Interviewer: The target is 2-amino-4-hydroxy-6-hydroxymethyldihydropteridine pyrophosphokinase from Hoylesella: MFGWSVYHMGKRQKLILALGSNENQESNMQLAQHKLERLLNGEVVFSETMWTDPLGIESDRFLNCLAVGYTHHGVDQLYRALKQVERSIGSLRAERKRGVVKIDIDILLFGDQRYHASDWKRDYVSRLLERMGEDGSNWDEPKSIEVASK

The starting design is an 83-residue minibinder: MTRRQRELLELAAILAERAERGGGDPEINAELAERYRTFRAAVRREDSIDPEELADAYGFLRSIIVVYAMDRDDDELMDILPA

Predicted starting complex, target first:
């Protein structure tokens, strides 16, 4: 009766995260990076940050960063943990409706599986990945993460 | 067995016992118990096990303990968790 998917590979998985903030951007980015280092037991490297104009919302500019590393979490476990990191920094649904994103952390890659198809189309993502030396030639087509109902 | 491995094993034994008494998320509790047993078995085979396999058993156990701690808002557990 388990919907828990933690046993797929028997090894740690490659992980790429996209971080974005449009309020108190440098402070919130720094806090998010610290929390992610704890979550991932230091198995993570952050890109340089890059400013972008907001897409689809009226807001201040976004500060963006990629995180590349490894995790022993299952993708559902990781998704839950990342949502808790966002909440601990103060990212709330009501604020997002007003265009305020203190921090947003999205899974772009887990193992060989890409997620968040729209983010992969963003120019800053490809530029930062290239600067980090990432070659994505073997990654699967993006899909949506199926969220556990908890 | 390294110091970190011993510390994680001792901590996980306590948490696995608590998980048997219930409370919290039963899926997290069940996974914690399974990963504890797997890591314990892997440590006993240290000389004959692939070092990378042993490291992964450690990592899986550590990772579920992090999820367990966050689910319970247990900052003290996060602070004592071995790297």
């Amino acid at each position: 009766m388990f919907g828990w998917s933690v046993y797929h590979m028997g090894k740690r998985q490659k992980l790429i995260l996209a971080l974005g903030s449009n309020e108190n951007q440098e402070s919130n980015m720094q806090l998010a990076q610290h929390k992610l280092e704890r979550l991932l037991n230091g198995e993570v490297v952050f890109s340089e940050t890059m400013w972008t104009d907001p897409l689809g919302i009226e807001s201040d500019r976004f500060l963006n960063c990629l995180a590349v590393g490894y995790t022993h979490h299952g993708v559902d476990q990781l998704y839950r943990a990342l949502k808790q990191v966002e909440r601990s920094i103060g990212s709330l649904r009501a604020e997002r409706k007003r265009g305020v994103v203190k921090i947003d952390i999205d899974i772009l890659l887990f193992g060989d599986q890409r997620y968040h198809a729209s983010d992969w189309k963003r120019d800053y993502v490809s530029r930062l990945l290239e600067r980090m030396g990432e070659d994505g030639s073997n990654w699967d087509e993006p899909k949506s993460i199926e969220v556990a109902s908890k | 067995m390294t110091r970190r491995q011993r510390e994680l094993l001792e901590l996980a034994a306590i948490l696995a016992e608590r998980a048997e008494r219930g409370g919290g998320d039963p899926e997290i509790n069940a996974e914690l118990a399974e990963r504890y047993r797997t890591f314990r078995a892997a440590v006993r085979r240290e000389d004959s096990i692939d070092p990378e396999e042993l490291a992964d058993a450690y990592g899986f156990l550590r990772s579920i303990i992090v999820v367990y701690a966050m689910d319970r808002d247990d900052d003290e557990l996060m602070d004592i968790l071995p790297a």

Where does it sit?

Designer: Its helix 3 lies across the target's G10, K11, N41, the H72 and H73 loop, and the helix bearing A81 and Q84. Helix 4 meets target R38, while helix 2 reaches the target's N-terminal stretch. All the structures and outcomes here come from computer predictions assessed at the interface, not from measurements.

Interviewer: What does A55V/V67L/A83S do? Initially, A55 grazes target H72, V67 rests on target W4, and the terminal A83 makes a backbone hydrogen bond to target N41.

Designer: It gives a predicted gain and becomes the baseline. L67 packs against target H73 and Q77, while V55 and S83 keep their predecessors' contacts. Elsewhere, binder V66, M70 and M78 gain contacts with target L39, Q84 and R38, respectively, though losses include binder D25's salt bridge to target R80. The longer leucine may seat helix 3 better, but its contribution isn't isolated.

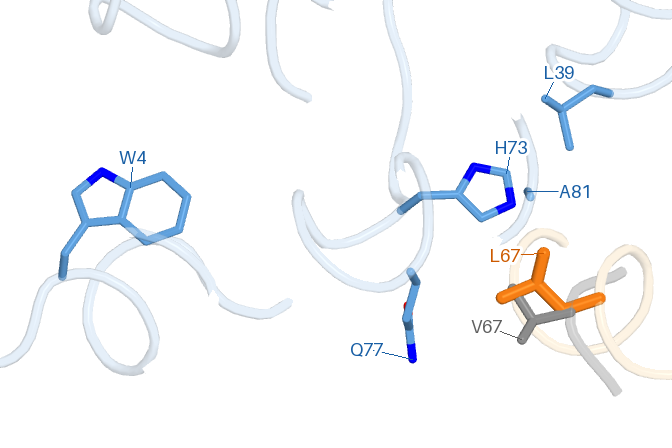
V67L is shown with the old side chain gray, the new one orange, and target W4, L39, H73, Q77 and A81 blue. Dashes in these pictures mark polar contacts in a single prediction; the text goes by what most predictions agree on, which may be fewer bonds.

Interviewer: In that baseline, R35 and D56 hydrogen-bond to target Q77 and H72, and M78 lies against target R38. What about R35Q/D56N/M78Q?

Designer: The predicted loss is large. The binder shifts, Q35 has no stable partner, N56 only brushes target H72 and Q77, and Q78 hydrogen-bonds to target R38. Losing arginine's reach or methionine's nonpolar packing could contribute, but the three effects are entangled.

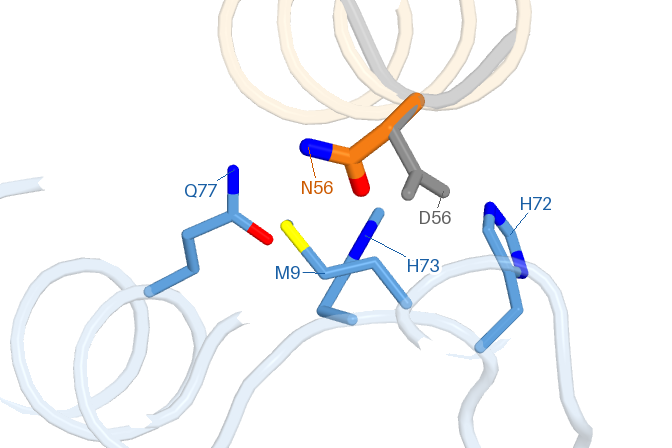
D56N is shown in an overlay near target M9, H72, H73 and Q77.

Interviewer: And I64E, at a helix 3 position that just grazes target Q77?

Designer: It is predicted to be severely damaging, and the binder can no longer be placed reliably. So slight a contact doesn't explain that. Perhaps isoleucine supports the binder's own packing, where a charge would be costly to bury.

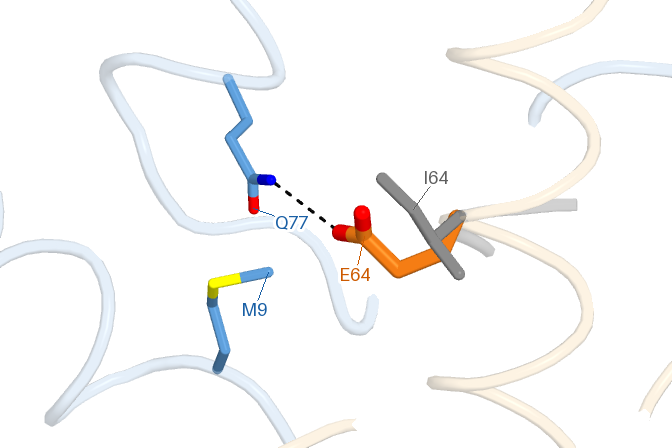
I64E appears beside target M9 and Q77.

Interviewer: How does D56E/G59N/I64A fare? D56 hydrogen-bonds to target H72, while G59 and I64 lightly touch target H72 and Q77.

Designer: It is computed to be strongly unfavorable. E56 keeps the hydrogen bond, N59 packs against target H72, and binder R35 and F60 add contacts, while A64 has no steady one. The contacts don't account for the loss, though alanine might leave a gap that isoleucine fills.

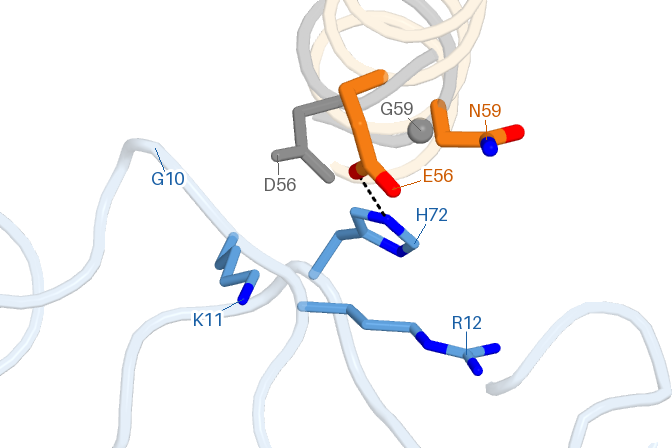
D56E and G59N are drawn with target G10, K11, R12 and H72.

Interviewer: Consider E31R/F60H/R62Q. E31 in helix 2 skims target Q77, F60 covers target M9 and G10, and R62 both packs against and hydrogen-bonds to target N41.

Designer: That brings a large predicted loss, with no dependable placement. The design reverses a charge, makes an aromatic ring more polar and shortens a hydrogen-bond donor. Any of these could be responsible.

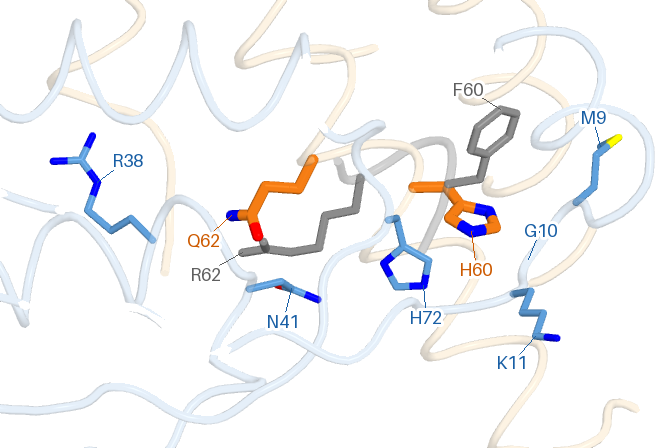
F60H and R62Q appear among target M9, G10, K11, R38, N41 and H72.

Interviewer: What of R35G/G59A/D71K? R35 hydrogen-bonds to target Q77, while G59 and D71 have glancing contacts with target H72 and Q84.

Designer: The combination is predicted to be highly damaging. G35 has no steady contact, A59 presses on target H72, and K71 lies near the similarly charged target R87. Binder D56 loses its hydrogen bond to target H72, and binder S63 its packing there. Repulsion, crowding and a helix loosened by glycine are all plausible causes.

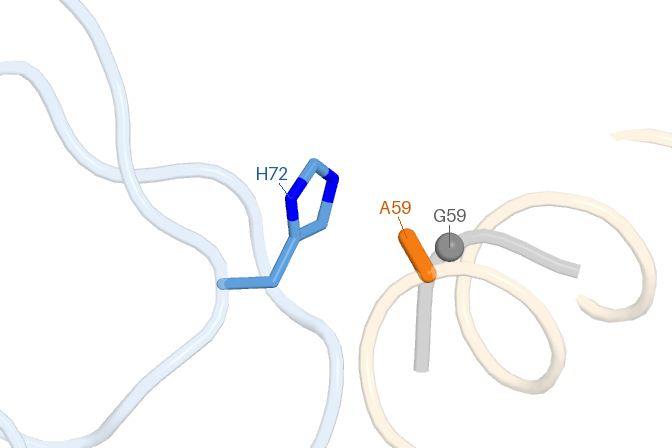
G59A is shown next to target H72.

Interviewer: What happens with R62H alone, changing the residue that packs against and hydrogen-bonds to target N41?

Designer: A large predicted loss follows, and the binder's position becomes uncertain. Histidine can form hydrogen bonds too, but it is shorter, stiffer and usually neutral. Arginine's reach or charge therefore seems important here.

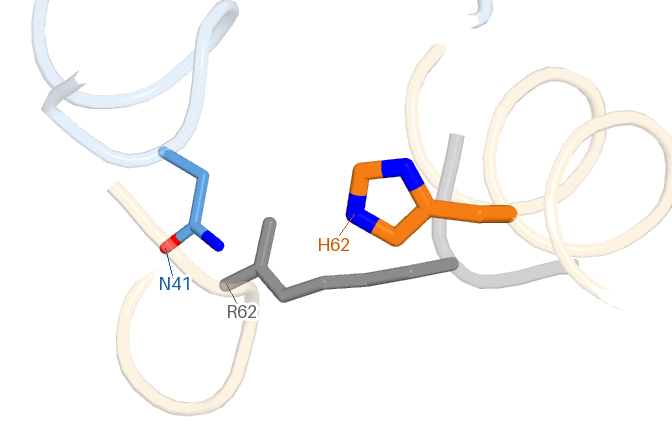
R62H is shown in an overlay beside target N41.

Interviewer: Take D56S/G59D/S83Q. D56 hydrogen-bonds to target H72, G59 brushes that same histidine, and S83 has the backbone bond to target N41.

Designer: This design is computed to be very unfavorable, with no convincing arrangement of the complex. Serine may be too short at 56, or aspartate may put bulk and charge where glycine leaves room. A contribution from the terminal glutamine can't be excluded.

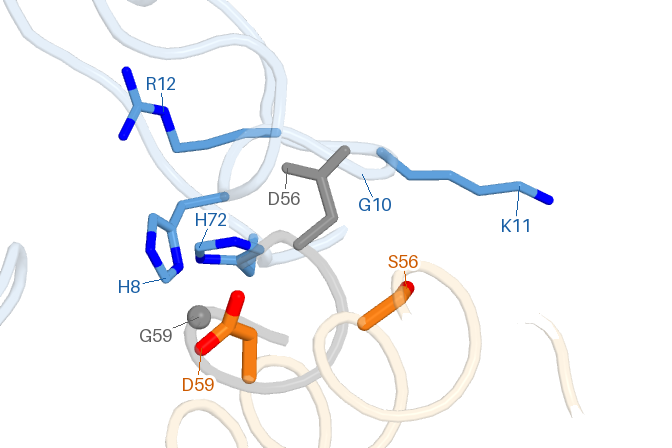
D56S and G59D are drawn with target H8, G10, K11, R12 and H72.

Interviewer: And E31S/D56G/F60Y? Those positions supply a light touch on target Q77, the bond to target H72, and packing against target M9 and G10.

Designer: The predicted loss is substantial, and no trustworthy pose emerges. Glycine removes the hydrogen-bonding side chain and may weaken helix 3, while tyrosine adds a hydroxyl that needs space and a partner. This design can't separate those effects from that of E31S.

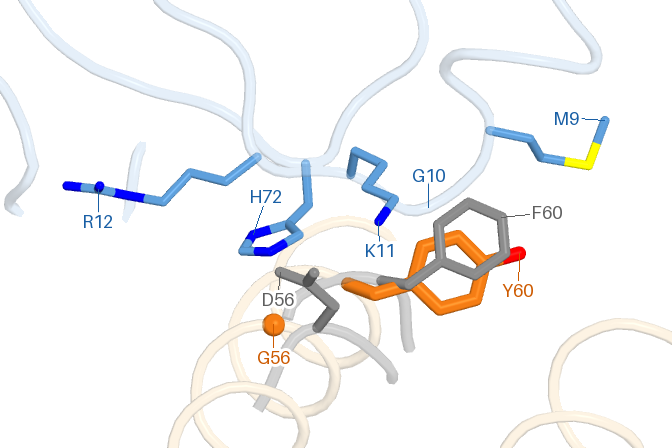
F60Y and D56G are overlaid near target M9, G10, K11, R12 and H72.

Interviewer: What does D56N do by itself, given the aspartate's hydrogen bond to target H72?

Designer: It is predicted to be advantageous and joins the baseline. N56 keeps that bond, adds one to the backbone of target G10, and packs against target G10 and K11. Binder F60 also gains packing on target K11 and H72. The likely reason is that asparagine, similar in size to aspartate, can donate hydrogen bonds as well as accept them. The loss with R35Q/D56N/M78Q thus probably stems from the other substitutions or from the combination.

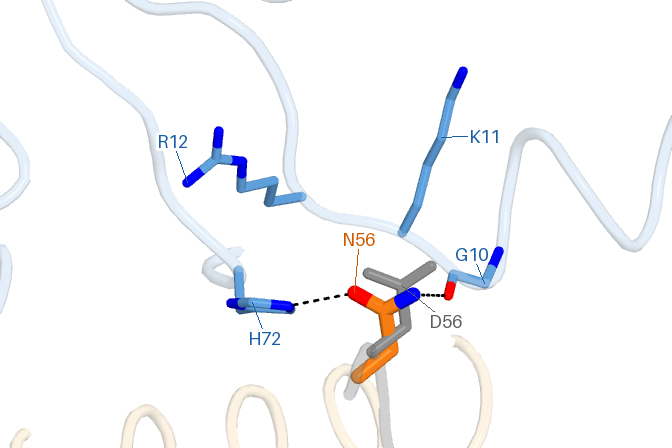
D56N appears with target G10, K11, R12 and H72.

Interviewer: From this baseline, what about D75L? The aspartate sits in helix 4 and scarcely reaches target R38.

Designer: It is computed to be strongly unfavorable, leaving the placement unresolved. The contacts offer little explanation. Aspartate might stabilize its helix or complement the target arginine's charge from a distance.

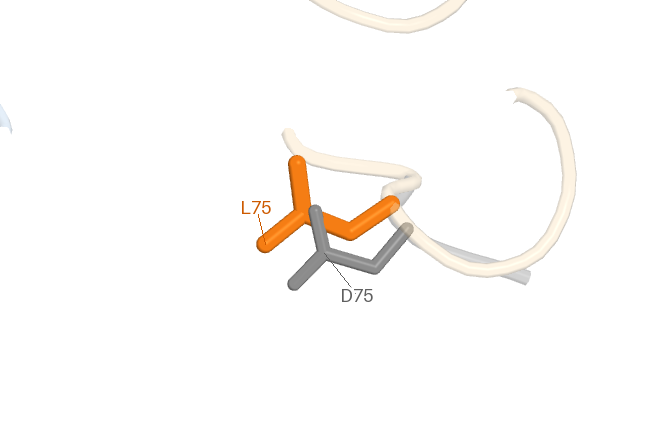
D75L is shown in an overlay, with no target residue near enough to draw.

Interviewer: V66 in helix 3 rests against target L39. How does V66M compare?

Designer: It carries a large predicted loss. M66 only skims target R38, L39 and H73. Both side chains are hydrophobic, so shape probably matters: compact valine seems to fit against the leucine in a way that long, flexible methionine doesn't.

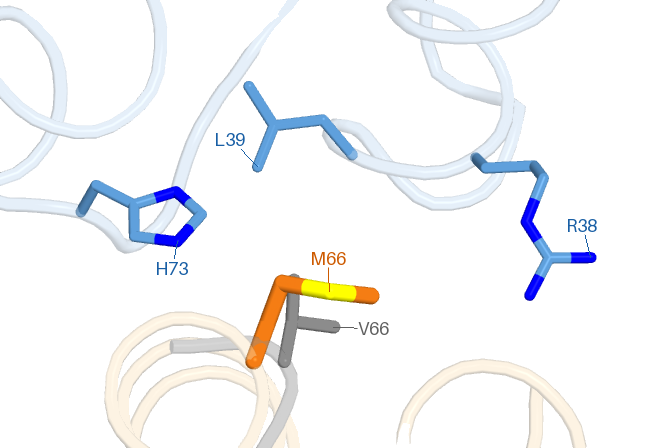
V66M is drawn beside target R38, L39 and H73.

Interviewer: S63 nestles against target H72 and H73, with a backbone hydrogen bond to the latter. What follows from S63H?

Designer: That substitution is predicted to be very damaging. H63 still packs against target H73, but the binder moves, and its N56 loses the bond and packing at target G10 and K11. A ring probably needs more room than this close approach allows, displacing contacts two helical turns away.

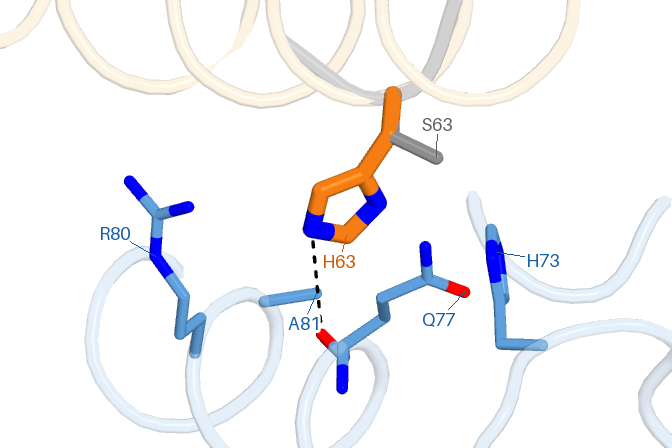
S63H is shown in an overlay with target H73, Q77, R80 and A81.

Interviewer: What about R62E/D71Y/D79L? R62 bonds to target N41, D71 grazes target Q84, and D79 forms a salt bridge with target R38.

Designer: Together they give a heavy predicted loss, without a credible pose. Leucine can't form the salt bridge, and glutamate reverses the charge at a position already sensitive to histidine. Either could matter, as could the bulky tyrosine.

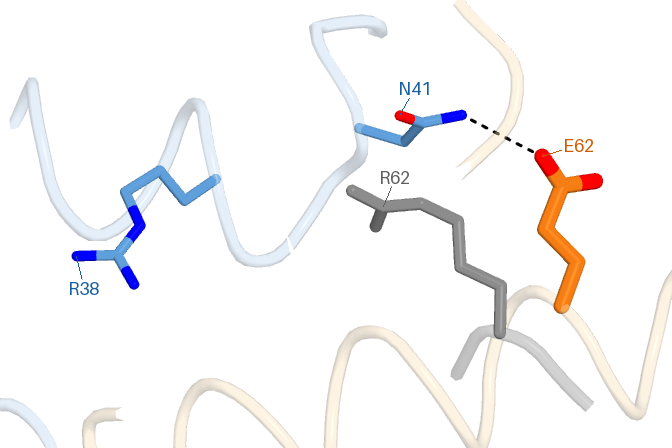
R62E appears near target R38 and N41.

Interviewer: How about E27D/E31L/S63N? E27 has no steady target partner, E31 now hydrogen-bonds to target Q77, and S63 sits against target H72 and H73.

Designer: The design is computed to be highly unfavorable, and its docking is uncertain. Leucine's side chain can't make the hydrogen bond, and asparagine may crowd position 63, as histidine seems to. Neither explanation is tested separately.

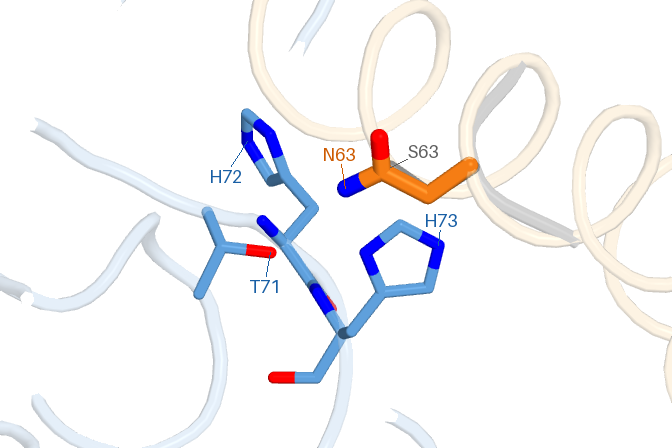
S63N is overlaid beside target T71, H72 and H73.

Interviewer: E31P/R62K/V66Y changes the residues that bond to target Q77 and N41 and pack against target L39. What is the result?

Designer: It is predicted to be severely damaging, with no well-defined complex. Proline may disrupt helix 2, and tyrosine may be too large for valine's spot. Lysine keeps the positive charge but lacks arginine's broad hydrogen-bonding group, though its own effect is unknown.

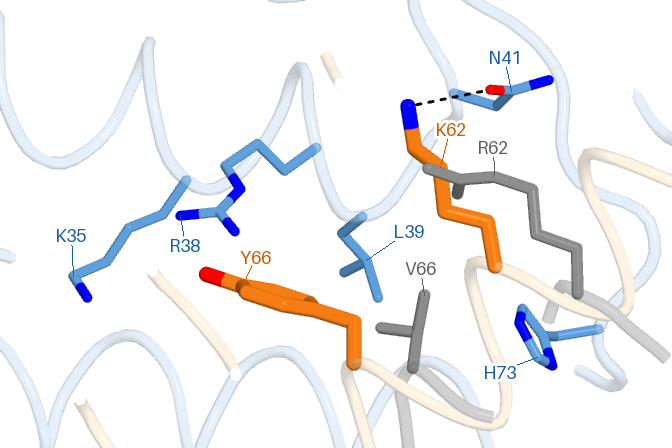
V66Y and R62K are drawn with target K35, R38, L39, N41 and H73.

Interviewer: And E27D/G59L/R62Y? E27 lacks a stable target contact, G59 just reaches target H72, and R62 engages target N41.

Designer: The predicted loss is large, and the binder has no reliable position. Leucine may crowd the target's loop, while tyrosine is unlikely to reproduce arginine's flexible reach. The individual contributions remain unclear.

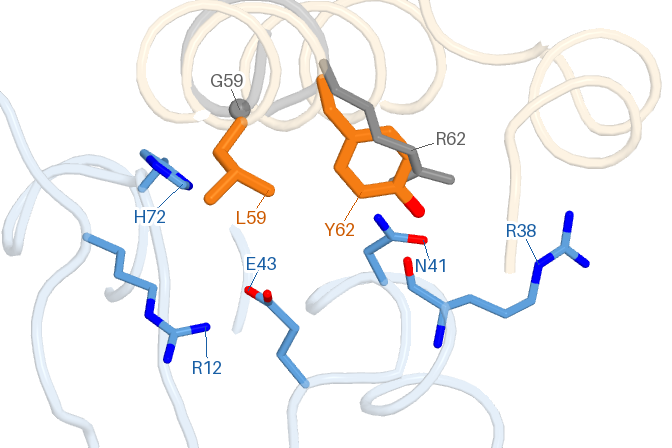
R62Y and G59L are overlaid near target R12, R38, N41, E43 and H72.

Interviewer: Which design comes out best overall?

Designer: The one carrying A55V/D56N/V67L/A83S, a large predicted gain over the start with a confidently modelled interface: MTRRQRELLELAAILAERAERGGGDPEINAELAERYRTFRAAVRREDSIDPEELVNAYGFLRSIIVLYAMDRDDDELMDILPS

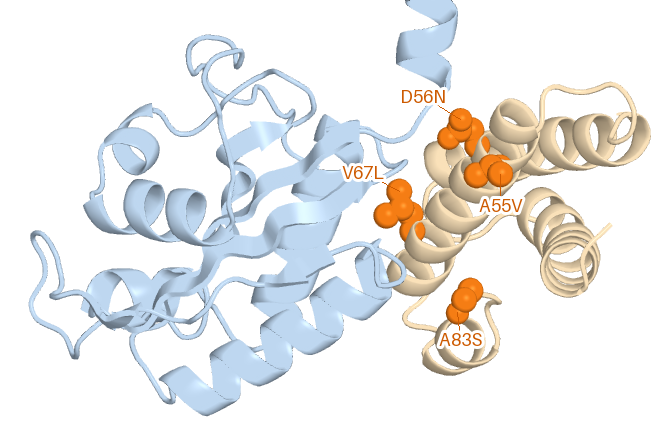
The whole final complex shows the target in pale blue, the binder in pale orange, and side chains that differ from the start as orange spheres.

Interviewer: So what does this target want from a binder?

Designer: The predictions favor a closely fitted helix 3. Its polar positions are asparagine at 56, bridging target G10 and H72, arginine at 62 for target N41, and a small serine at 63 against target H72 and H73. Its nonpolar packing comes from aromatic F60 on target G10, K11 and H72, compact V66 on target L39, L67 on target H73 and Q77, and M70 on target A81 and Q84.

Around that helix, binder E31 hydrogen-bonds to target Q77, M78 and acidic D79 hold target R38, and S83 makes a backbone bond to target N41. Single substitutions support the choices at 56, 62, 63 and 66, while the others rest on contacts and combined changes.

The predictions also favor keeping I64 and D75, although they hardly touch the target, and more tentatively G59, which is only replaced in combinations. They argue against extra bulk at 63 or 66, negative charge at 64, leucine at 75, and giving up arginine at 62.